# Editing a nanobody against an Aquimarina DUF1801 domain protein: a walk-through

The target is a DUF1801 domain-containing protein from the bacterium Aquimarina, and the binder is a nanobody, a single antibody domain that grips with three loops, CDR1, CDR2 and CDR3. All the structures and effects described here come from computation; none was measured in an experiment.

Target sequence: MNPVETYIFEQSENKQQILTFFHDLFVNQYGLTANIKWKIPTYYGKTWVTYLNPDKKKDGIHVCFVRGNELSEKHSILKAEGRKMVKSMYVDSLDKIPYEQFIDCIKEAITLDKTVKYKAPNSKK

Starting nanobody: QVQLQESGGGLVQAGGSLRLSCAASERLIGIMFIGWFRQGPGKEREFAAAIRWISGDTYYADSVKGRFTISRDNDKNTVYLQMNSLKPDDTAVYYCAAMPYTVRYSYYDESEYDYWGQGTQVTVSS

Predicted complex (target, then binder):
């Protein structure tokens, strides 16, 4: 198994199902490159596009967009929750994924990665 | 809950063709594989073909490879099995089945498939 598959196998059964679905979608449908960074699955086009963050207490996964602040505001399924850049959607069951809305988000995020240079916000000193 | 319904079975002469359809009751979100299994008279049910839903990658039993083609239509939530060059030994009830996402899987193992259609009869005459 590759490192991402090994990571997924170590999670709860419910998290494994959710992680495997998004991994398959990102890699096999959208051609993103998978890696493990900061102890979580990370997914890249030209740059870092999205990552999967298992919740520490709940039996679900935060599906996170690195450049969430640069995506259209119409994506109501994505929440910033006080973060400057990242927006995410929480998933605890494959039945509950708002699939069409999520596909709109991932397509826009991939287009953003291909067409707009990433510029990190200024860090505080 | 996914419900599956097969159609397209019937009687055909050896050398002929049939196309089976497997229609899902809802979008196949959470389904990793759709497979076709078949059970001939007096035989155990066996794997025929499978498709990985997201990627479209296809898999076949040796006995049908080159003659059968599995395909999908995402917009219609439907999988097809095109069966060409049919032989009397292909006579069976054909079942469509769906496998949920799992990290460890064997696409040919019927015990990994949680959702099953009722089956459609294919009869190939000499």
């Amino acid at each position: 198994m590759n490192p991402v598959e090994t990571y997924i196998f170590e999670q709860s059964e419910n998290k494994q199902q959710i992680l495997t679905f998004f991994h398959d979608l990102f890699v096999n449908q959208y051609g993103l490159t998978a890696n493990i960074k900061w102890k979580i699955p990370t997914y890249y086009g030209k740059t870092w596009v999205t990552y999967l963050n298992p919740d520490k207490k709940k039996d679900g996964i935060h599906v996170c967009f690195v450049r969430g602040n640069e995506l259209s505001e119409k994506h109501s399924i994505l929440k910033a929750e006080g973060r400057k850049m990242v927006k995410s959607m929480y998933v605890d069951s494959l039945d509950k994924i708002p699939y069409e809305q999520f596909i709109d988000c991932i397509k826009e995020a991939i287009t953003l990665d291909k067409t707009v240079k990433y510029k990190a916000p200024n860090s505080k000193k | 809950q996914v419900q599956l319904q097969e159609s397209g079975g019937g009687l055909v002469q050896a050398g002929g063709s049939l196309r089976l359809s497997c229609a899902a009751s809802e979008r196949l979100i959470g389904i990793m594989f759709i497979g076709w299994f078949r059970q001939g008279p007096g035989k155990e049910r066996e794997f025929a073909a499978a498709i990985r839903w997201i990627s479209g990658d296809t898999y076949y039993a040796d006995s049908v490879k080159g003659r059968f083609t599995i395909s999908r239509d995402n917009d219609k939530n439907t999988v097809y099995l095109q069966m060409n060059s049919l032989k009397p030994d292909d006579t069976a009830v054909y079942y469509c089945a769906a496998m949920p996402y799992t990290v460890r899987y064997s696409y040919y193992d019927e015990s990994e498939y949680d959702y099953w259609g009722q089956g459609t009869q294919v009869t190939v005459s000499s």

Residues are numbered sequentially along each chain. In the starting model, all three loops meet a largely helical face of the target. From CDR1, Arg27 forms a salt bridge with target Glu100, and Ile29 rests against target Phe21 and Tyr99. From CDR2, Arg52 pairs with target Asp24, while Ile54 lies against target Asp24, Leu25 and Gln29. From CDR3, Tyr101 covers target Thr20 and Phe21 and hydrogen-bonds to Asp24, Val103 meets target Ile8, Phe9 and Gln16, and Arg104 lies against Phe9. Each design below edits the best one so far, called the parent.

1. The first design carries I31L, in CDR1. Ile31 has no lasting contact with the target in the starting model. The edited design is predicted to bind much more tightly than the parent, and it becomes the new parent. Leu31 does not touch the target either, so the contacts do not explain the gain. The swap merely exchanges one nonpolar side chain for another of the same size.

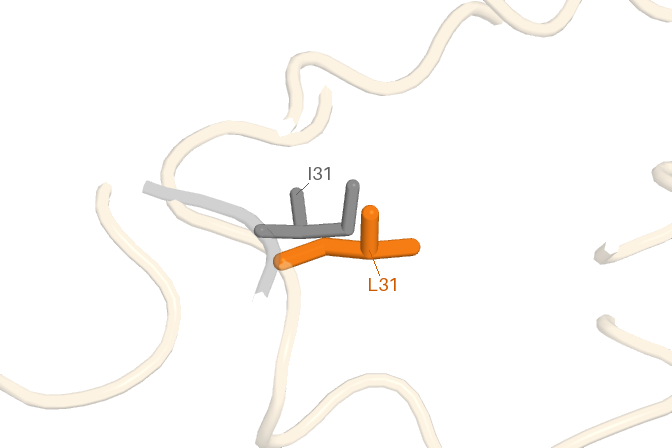
Close-up of I31L, with the old side chain in gray and the new one in orange; no target residue (blue) is close enough to be drawn. Dashes in these pictures mark polar contacts in a single prediction; the text goes by what most predictions agree on, which may be fewer bonds.

2. The next design is I54Q/Y108D. Ile54, in CDR2, lies against target Asp24, Leu25 and Gln29; Tyr108, in CDR3, has no steady contact with the target. This design strongly underperforms the parent in silico, so the parent stays. The model gives no trustworthy placement for either new side chain. One edit puts a polar group where a nonpolar one sat and the other adds a negative charge, but the pair cannot say which matters.

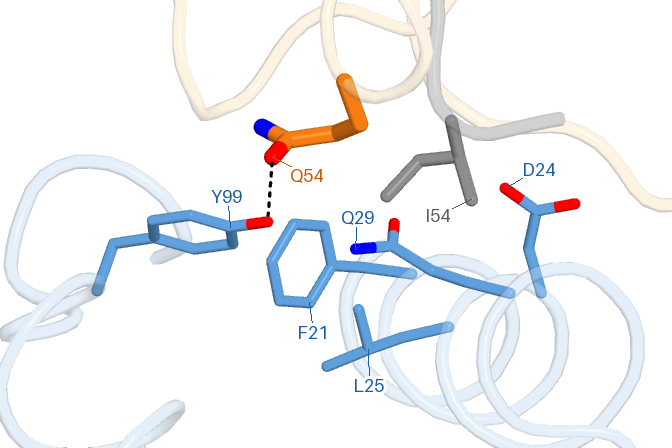
Close-up of I54Q, with target residues Phe21, Asp24, Leu25, Gln29 and Tyr99.

3. I54Q/D114K keeps the same CDR2 edit and adds one in CDR3. Ile54 has the contacts just described, and Asp114 does not steadily touch the target. The design is a far poorer predicted binder, and the parent is unchanged. Again the new contacts cannot be read with confidence. D114K reverses a charge, yet its own effect remains hidden behind I54Q.

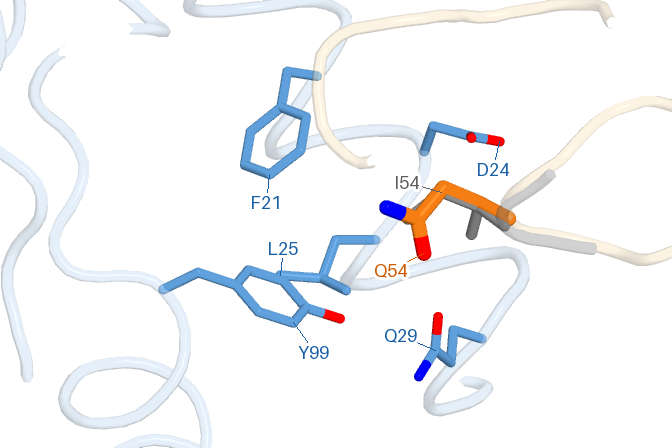
Close-up of I54Q, with target residues Phe21, Asp24, Leu25, Gln29 and Tyr99.

4. R52N/S55T changes two CDR2 positions. Arg52 holds the salt bridge with target Asp24, while Ser55 only skims target Asn28. Together the edits are predicted to diminish binding severely, and the parent is kept. No dependable pose shows what replaces the old contacts. A likely contributor is charge: Asn is neutral and cannot form a salt bridge with Asp24. The part played by Thr55 is unknown.

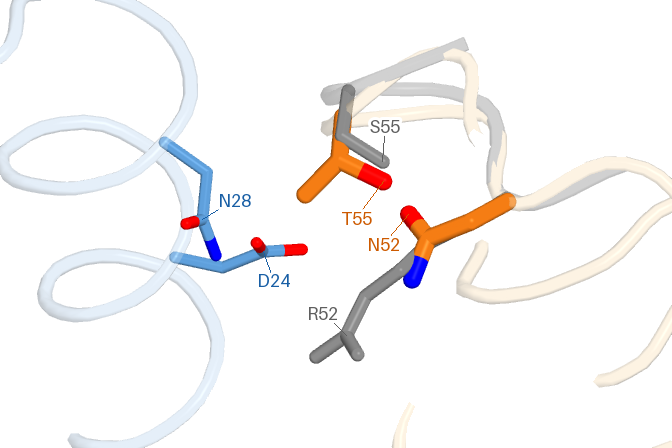
Close-up of S55T and R52N, the variant laid onto the earlier design's pose, with target residues Asp24 and Asn28.

5. R27T/Y101D reaches into CDR1 and CDR3. Arg27 forms the salt bridge with target Glu100; Tyr101 covers target Thr20, Phe21, Asp24 and Leu94 and hydrogen-bonds to Asp24. The design is predicted to bind far worse than the parent, which stays in place. The new side chains have no reliable placement. Plausibly, the loss of a positive charge near Glu100 and the arrival of a negative one near Asp24 both hurt, but their shares cannot be separated.

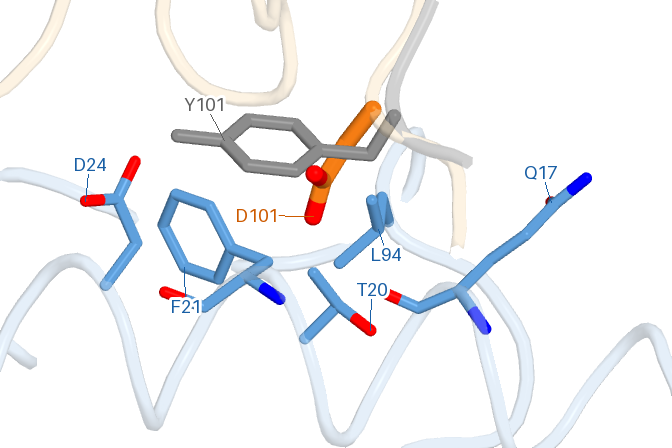
Close-up of Y101D, the variant laid onto the earlier design's pose, with target residues Gln17, Thr20, Phe21, Asp24 and Leu94.

6. I29V/R104Y also pairs CDR1 with CDR3. Ile29 rests on target Phe21 and Tyr99, and Arg104 on target Phe9. In silico, this design falls far behind the parent, so nothing is carried forward. The model is too uncertain to list new contacts. Val is smaller than Ile and may fill the space beside the two aromatic residues less fully; how much Tyr104 adds to the loss is unclear.

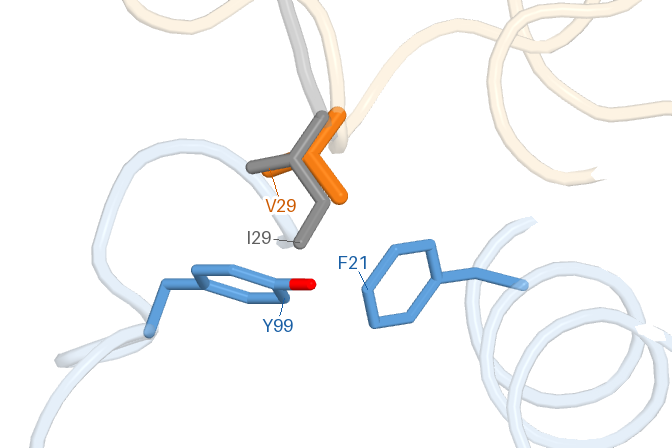
Close-up of I29V, with target residues Phe21 and Tyr99.

7. Here I54Q stands alone. Ile54 still lies against target Asp24, Leu25 and Gln29 in the parent. The single edit is predicted to weaken binding greatly, and the parent remains. This isolates the change: in this parent, Gln54 is harmful without any partner. Its pose is not dependable, but exchanging a nonpolar side chain for a polar one probably costs nonpolar contact here.

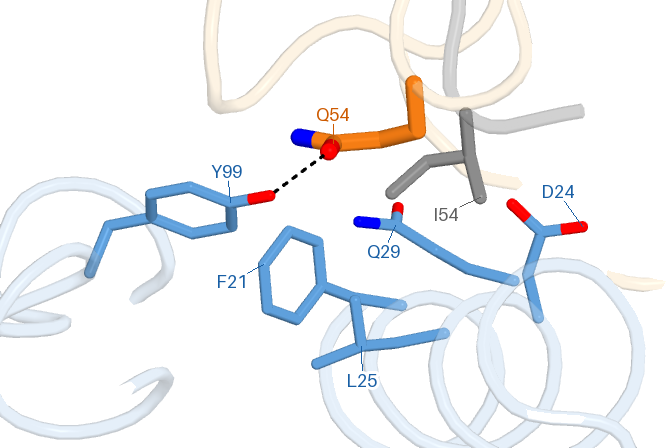
Close-up of I54Q, with target residues Phe21, Asp24, Leu25, Gln29 and Tyr99.

8. I54Q/V103P joins that edit to one in CDR3. Ile54 has the same neighbors as before, and Val103 meets target Ile8 and Phe9. The pair is a far better predicted binder than the parent and takes its place. The Gln54 side chain now hydrogen-bonds to the backbone of target Phe21 and Leu25, and Pro103 touches target Glu5 as well as Ile8 and Phe9. Arg27 gains hydrogen bonds with target Asp95, while Tyr101 gives up Asp24. Since I54Q alone fails, the gain depends on V103P being present; whether V103P would suffice by itself is untested.

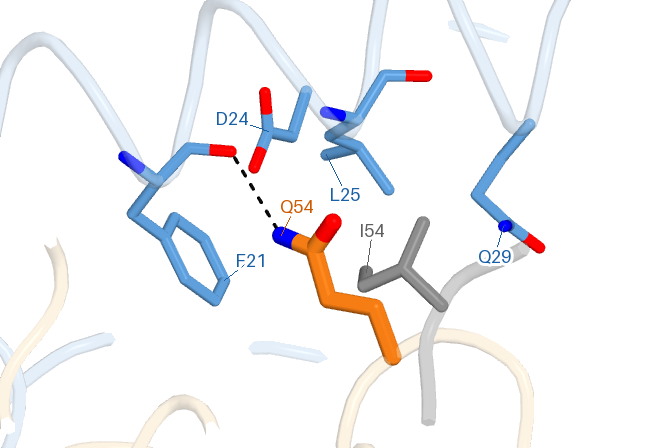
Close-up of I54Q, with target residues Phe21, Asp24, Leu25 and Gln29.

9. G30T/P103M edits CDR1 and CDR3. Gly30 only grazes target Leu94, and Pro103 touches target Glu5, Ile8 and Phe9. This design outperforms the parent in silico by a clear margin and becomes the new parent. Thr30 now rests on target Leu94 and Asp95, and Met103 reaches Glu5, Ile8, Thr20 and His23. Nearby, the Tyr101 backbone hydrogen-bonds to target Gln17, and Arg104 shifts from Met1 and Phe9 to Glu5. Larger side chains at both positions probably help by adding contact, though neither edit was tried alone.

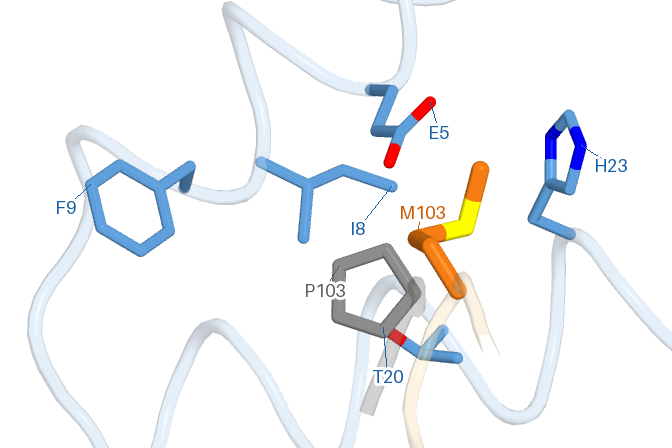
Close-up of P103M, with target residues Glu5, Ile8, Phe9, Thr20 and His23.

10. Q54Y/P100M follows. The Gln54 side chain hydrogen-bonds to the backbone of target Phe21 and Leu25 and also touches Asp24 and Gln29; the binder's Pro100, in CDR3, comes only marginally near target Gln17. The design is predicted to bind much more weakly, and the parent holds. No confident contacts emerge for Tyr54 or Met100. Tyr is bulkier than Gln and may not fit the same space, but the edits were made together.

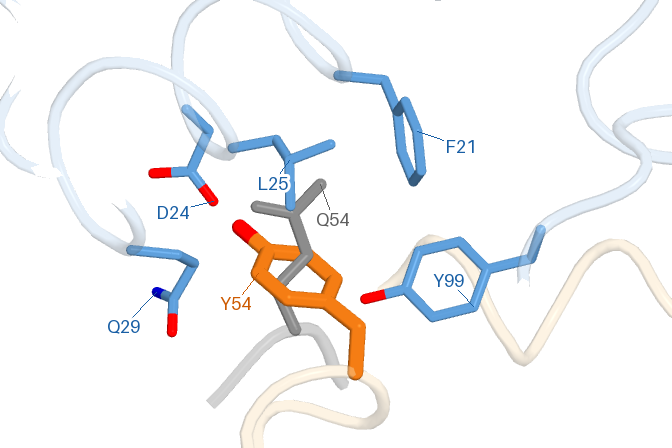
Close-up of Q54Y, the variant laid onto the earlier design's pose, with target residues Phe21, Asp24, Leu25, Gln29 and Tyr99.

11. R27L/Y101E returns to two earlier positions. The Arg27 side chain hydrogen-bonds to the backbone of target Asp95 and Ile97, and its own backbone bonds to Asp95. Tyr101 covers target Gln17, Thr20, Phe21 and Leu94. Binding is predicted to drop sharply, and the parent stays. The new arrangement is unresolved. Leu cannot make Arg's side-chain hydrogen bonds, and Glu lacks Tyr's aromatic ring, so either edit could contribute.

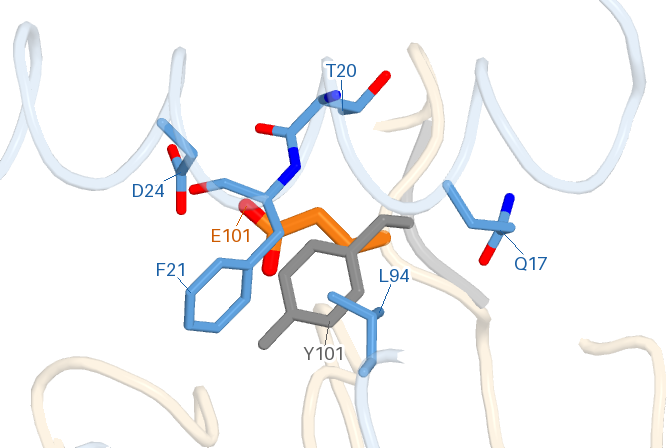
Close-up of Y101E, the variant laid onto the earlier design's pose, with target residues Gln17, Thr20, Phe21, Asp24 and Leu94.

12. S55Q/Y101N combines CDR2 and CDR3. Ser55 is at the edge of contact with target Gln29, while Tyr101 has the broad contacts just listed. The result is a much poorer predicted binder, and the parent is retained. Neither new side chain can be placed reliably. Asn is smaller than Tyr and has no ring, which may leave target Phe21 and Leu94 less covered; the effect of Gln55 cannot be separated out.

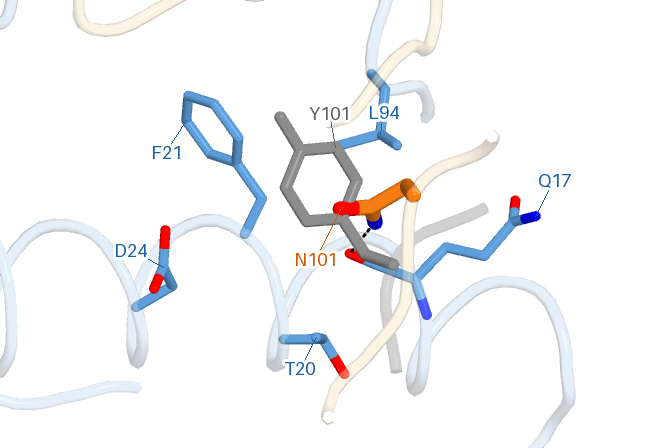
Close-up of Y101N, with target residues Gln17, Thr20, Phe21, Asp24 and Leu94.

13. I29V/T30I alters two neighbors in CDR1. Ile29 touches target Phe21, Ile97 and Tyr99, and Thr30 touches target Leu94 and Asp95. The design is predicted to bind far worse than the parent, which is kept. Val29 retains only Tyr99, while Ile30 keeps its contacts and adds Phe21. Arg27 loses its contacts with Asp95, although Tyr101 regains a hydrogen bond to Asp24. The smaller Val and the lost Arg27 bonds may outweigh those gains.

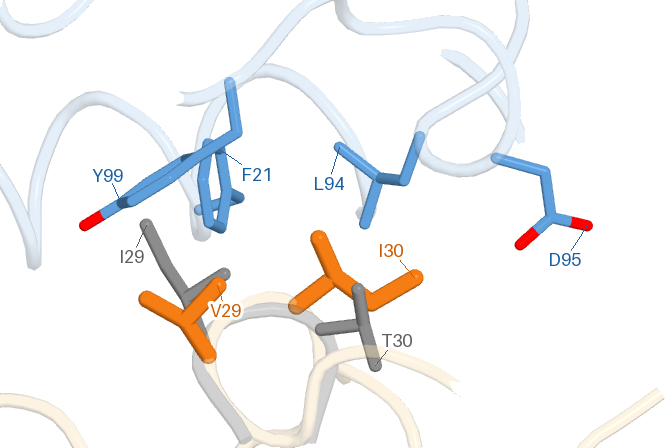
Close-up of I29V and T30I, the old binder laid onto the new pose, with target residues Phe21, Leu94, Asp95 and Tyr99.

14. T30G/Q54I changes CDR1 and CDR2. Thr30 rests on target Leu94 and Asp95; Gln54 hydrogen-bonds to the backbone of target Phe21 and Leu25. In silico the design underperforms heavily, and the parent stands. Gly30 scarcely reaches Leu94, and Ile54 touches Phe21 and Tyr99. The nonpolar Ile side chain cannot replace Gln54's hydrogen bonds, a probable part of the loss, with the smaller Gly30 possibly adding to it.

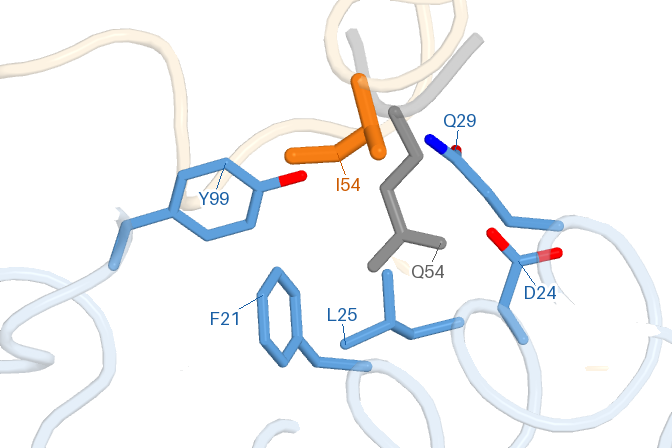
Close-up of Q54I, with target residues Phe21, Asp24, Leu25, Gln29 and Tyr99.

15. I29T/Y101W pairs CDR1 with CDR3. Ile29 touches target Phe21, Ile97 and Tyr99, and Tyr101 covers target Gln17, Thr20, Phe21 and Leu94. Predicted binding is greatly weakened, and the parent remains. The modelled contacts are too unsure to interpret. Thr is more polar than Ile, and Trp keeps an aromatic ring but is larger than Tyr; either difference could matter.

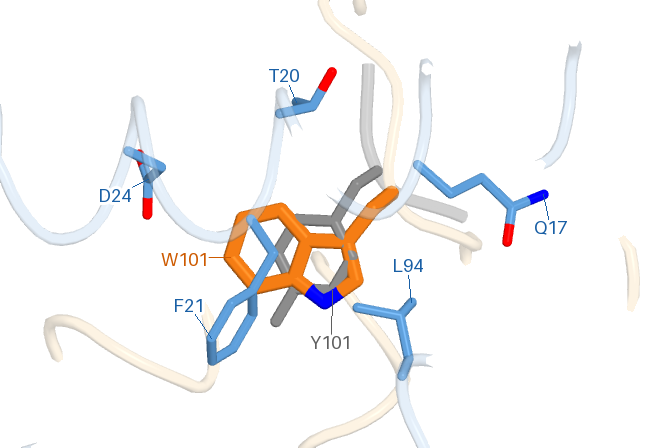
Close-up of Y101W, with target residues Gln17, Thr20, Phe21, Asp24 and Leu94.

The best design overall is the one from paragraph 9, carrying I31L, G30T, I54Q and V103M relative to the start. It is predicted to bind far more tightly than the starting nanobody.

Final nanobody: QVQLQESGGGLVQAGGSLRLSCAASERLITLMFIGWFRQGPGKEREFAAAIRWQSGDTYYADSVKGRFTISRDNDKNTVYLQMNSLKPDDTAVYYCAAMPYTMRYSYYDESEYDYWGQGTQVTVSS

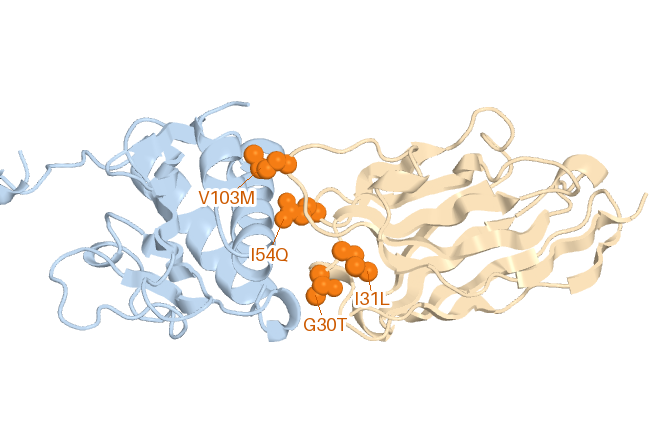
The whole final complex, with the target in pale blue, the binder in pale orange, and the side chains that differ from the start as orange spheres.

What does this target want from a binder? In CDR1, the predictions favor Arg27, whose hydrogen bonds reach target Asp95 and Ile97, and a full-sized nonpolar Ile29 against Phe21, Ile97 and Tyr99. Thr30 fits beside Leu94 and Asp95, while Gly and Ile there appear only in losing pairs. Leu31 helps for reasons the contacts do not reveal.

In CDR2, a positive charge at position 52 suits target Asp24. Gln54 suits the exposed backbone of Phe21 and Leu25, but only in designs that also change position 103; beside Val103 it is predicted to be harmful.

In CDR3, Tyr101 is favored over Asp, Glu, Asn and Trp, though each was tried with a second edit. Position 103 appears to welcome a flexible nonpolar Met near Glu5, Ile8, Thr20 and His23, and Arg104 can pair with Glu5.

The predictions advise against giving up positive charge near the target's acidic residues, trimming Ile29, or replacing Tyr101. Most of these cautions rest on paired edits, so they are best held as leanings until each change is tested alone.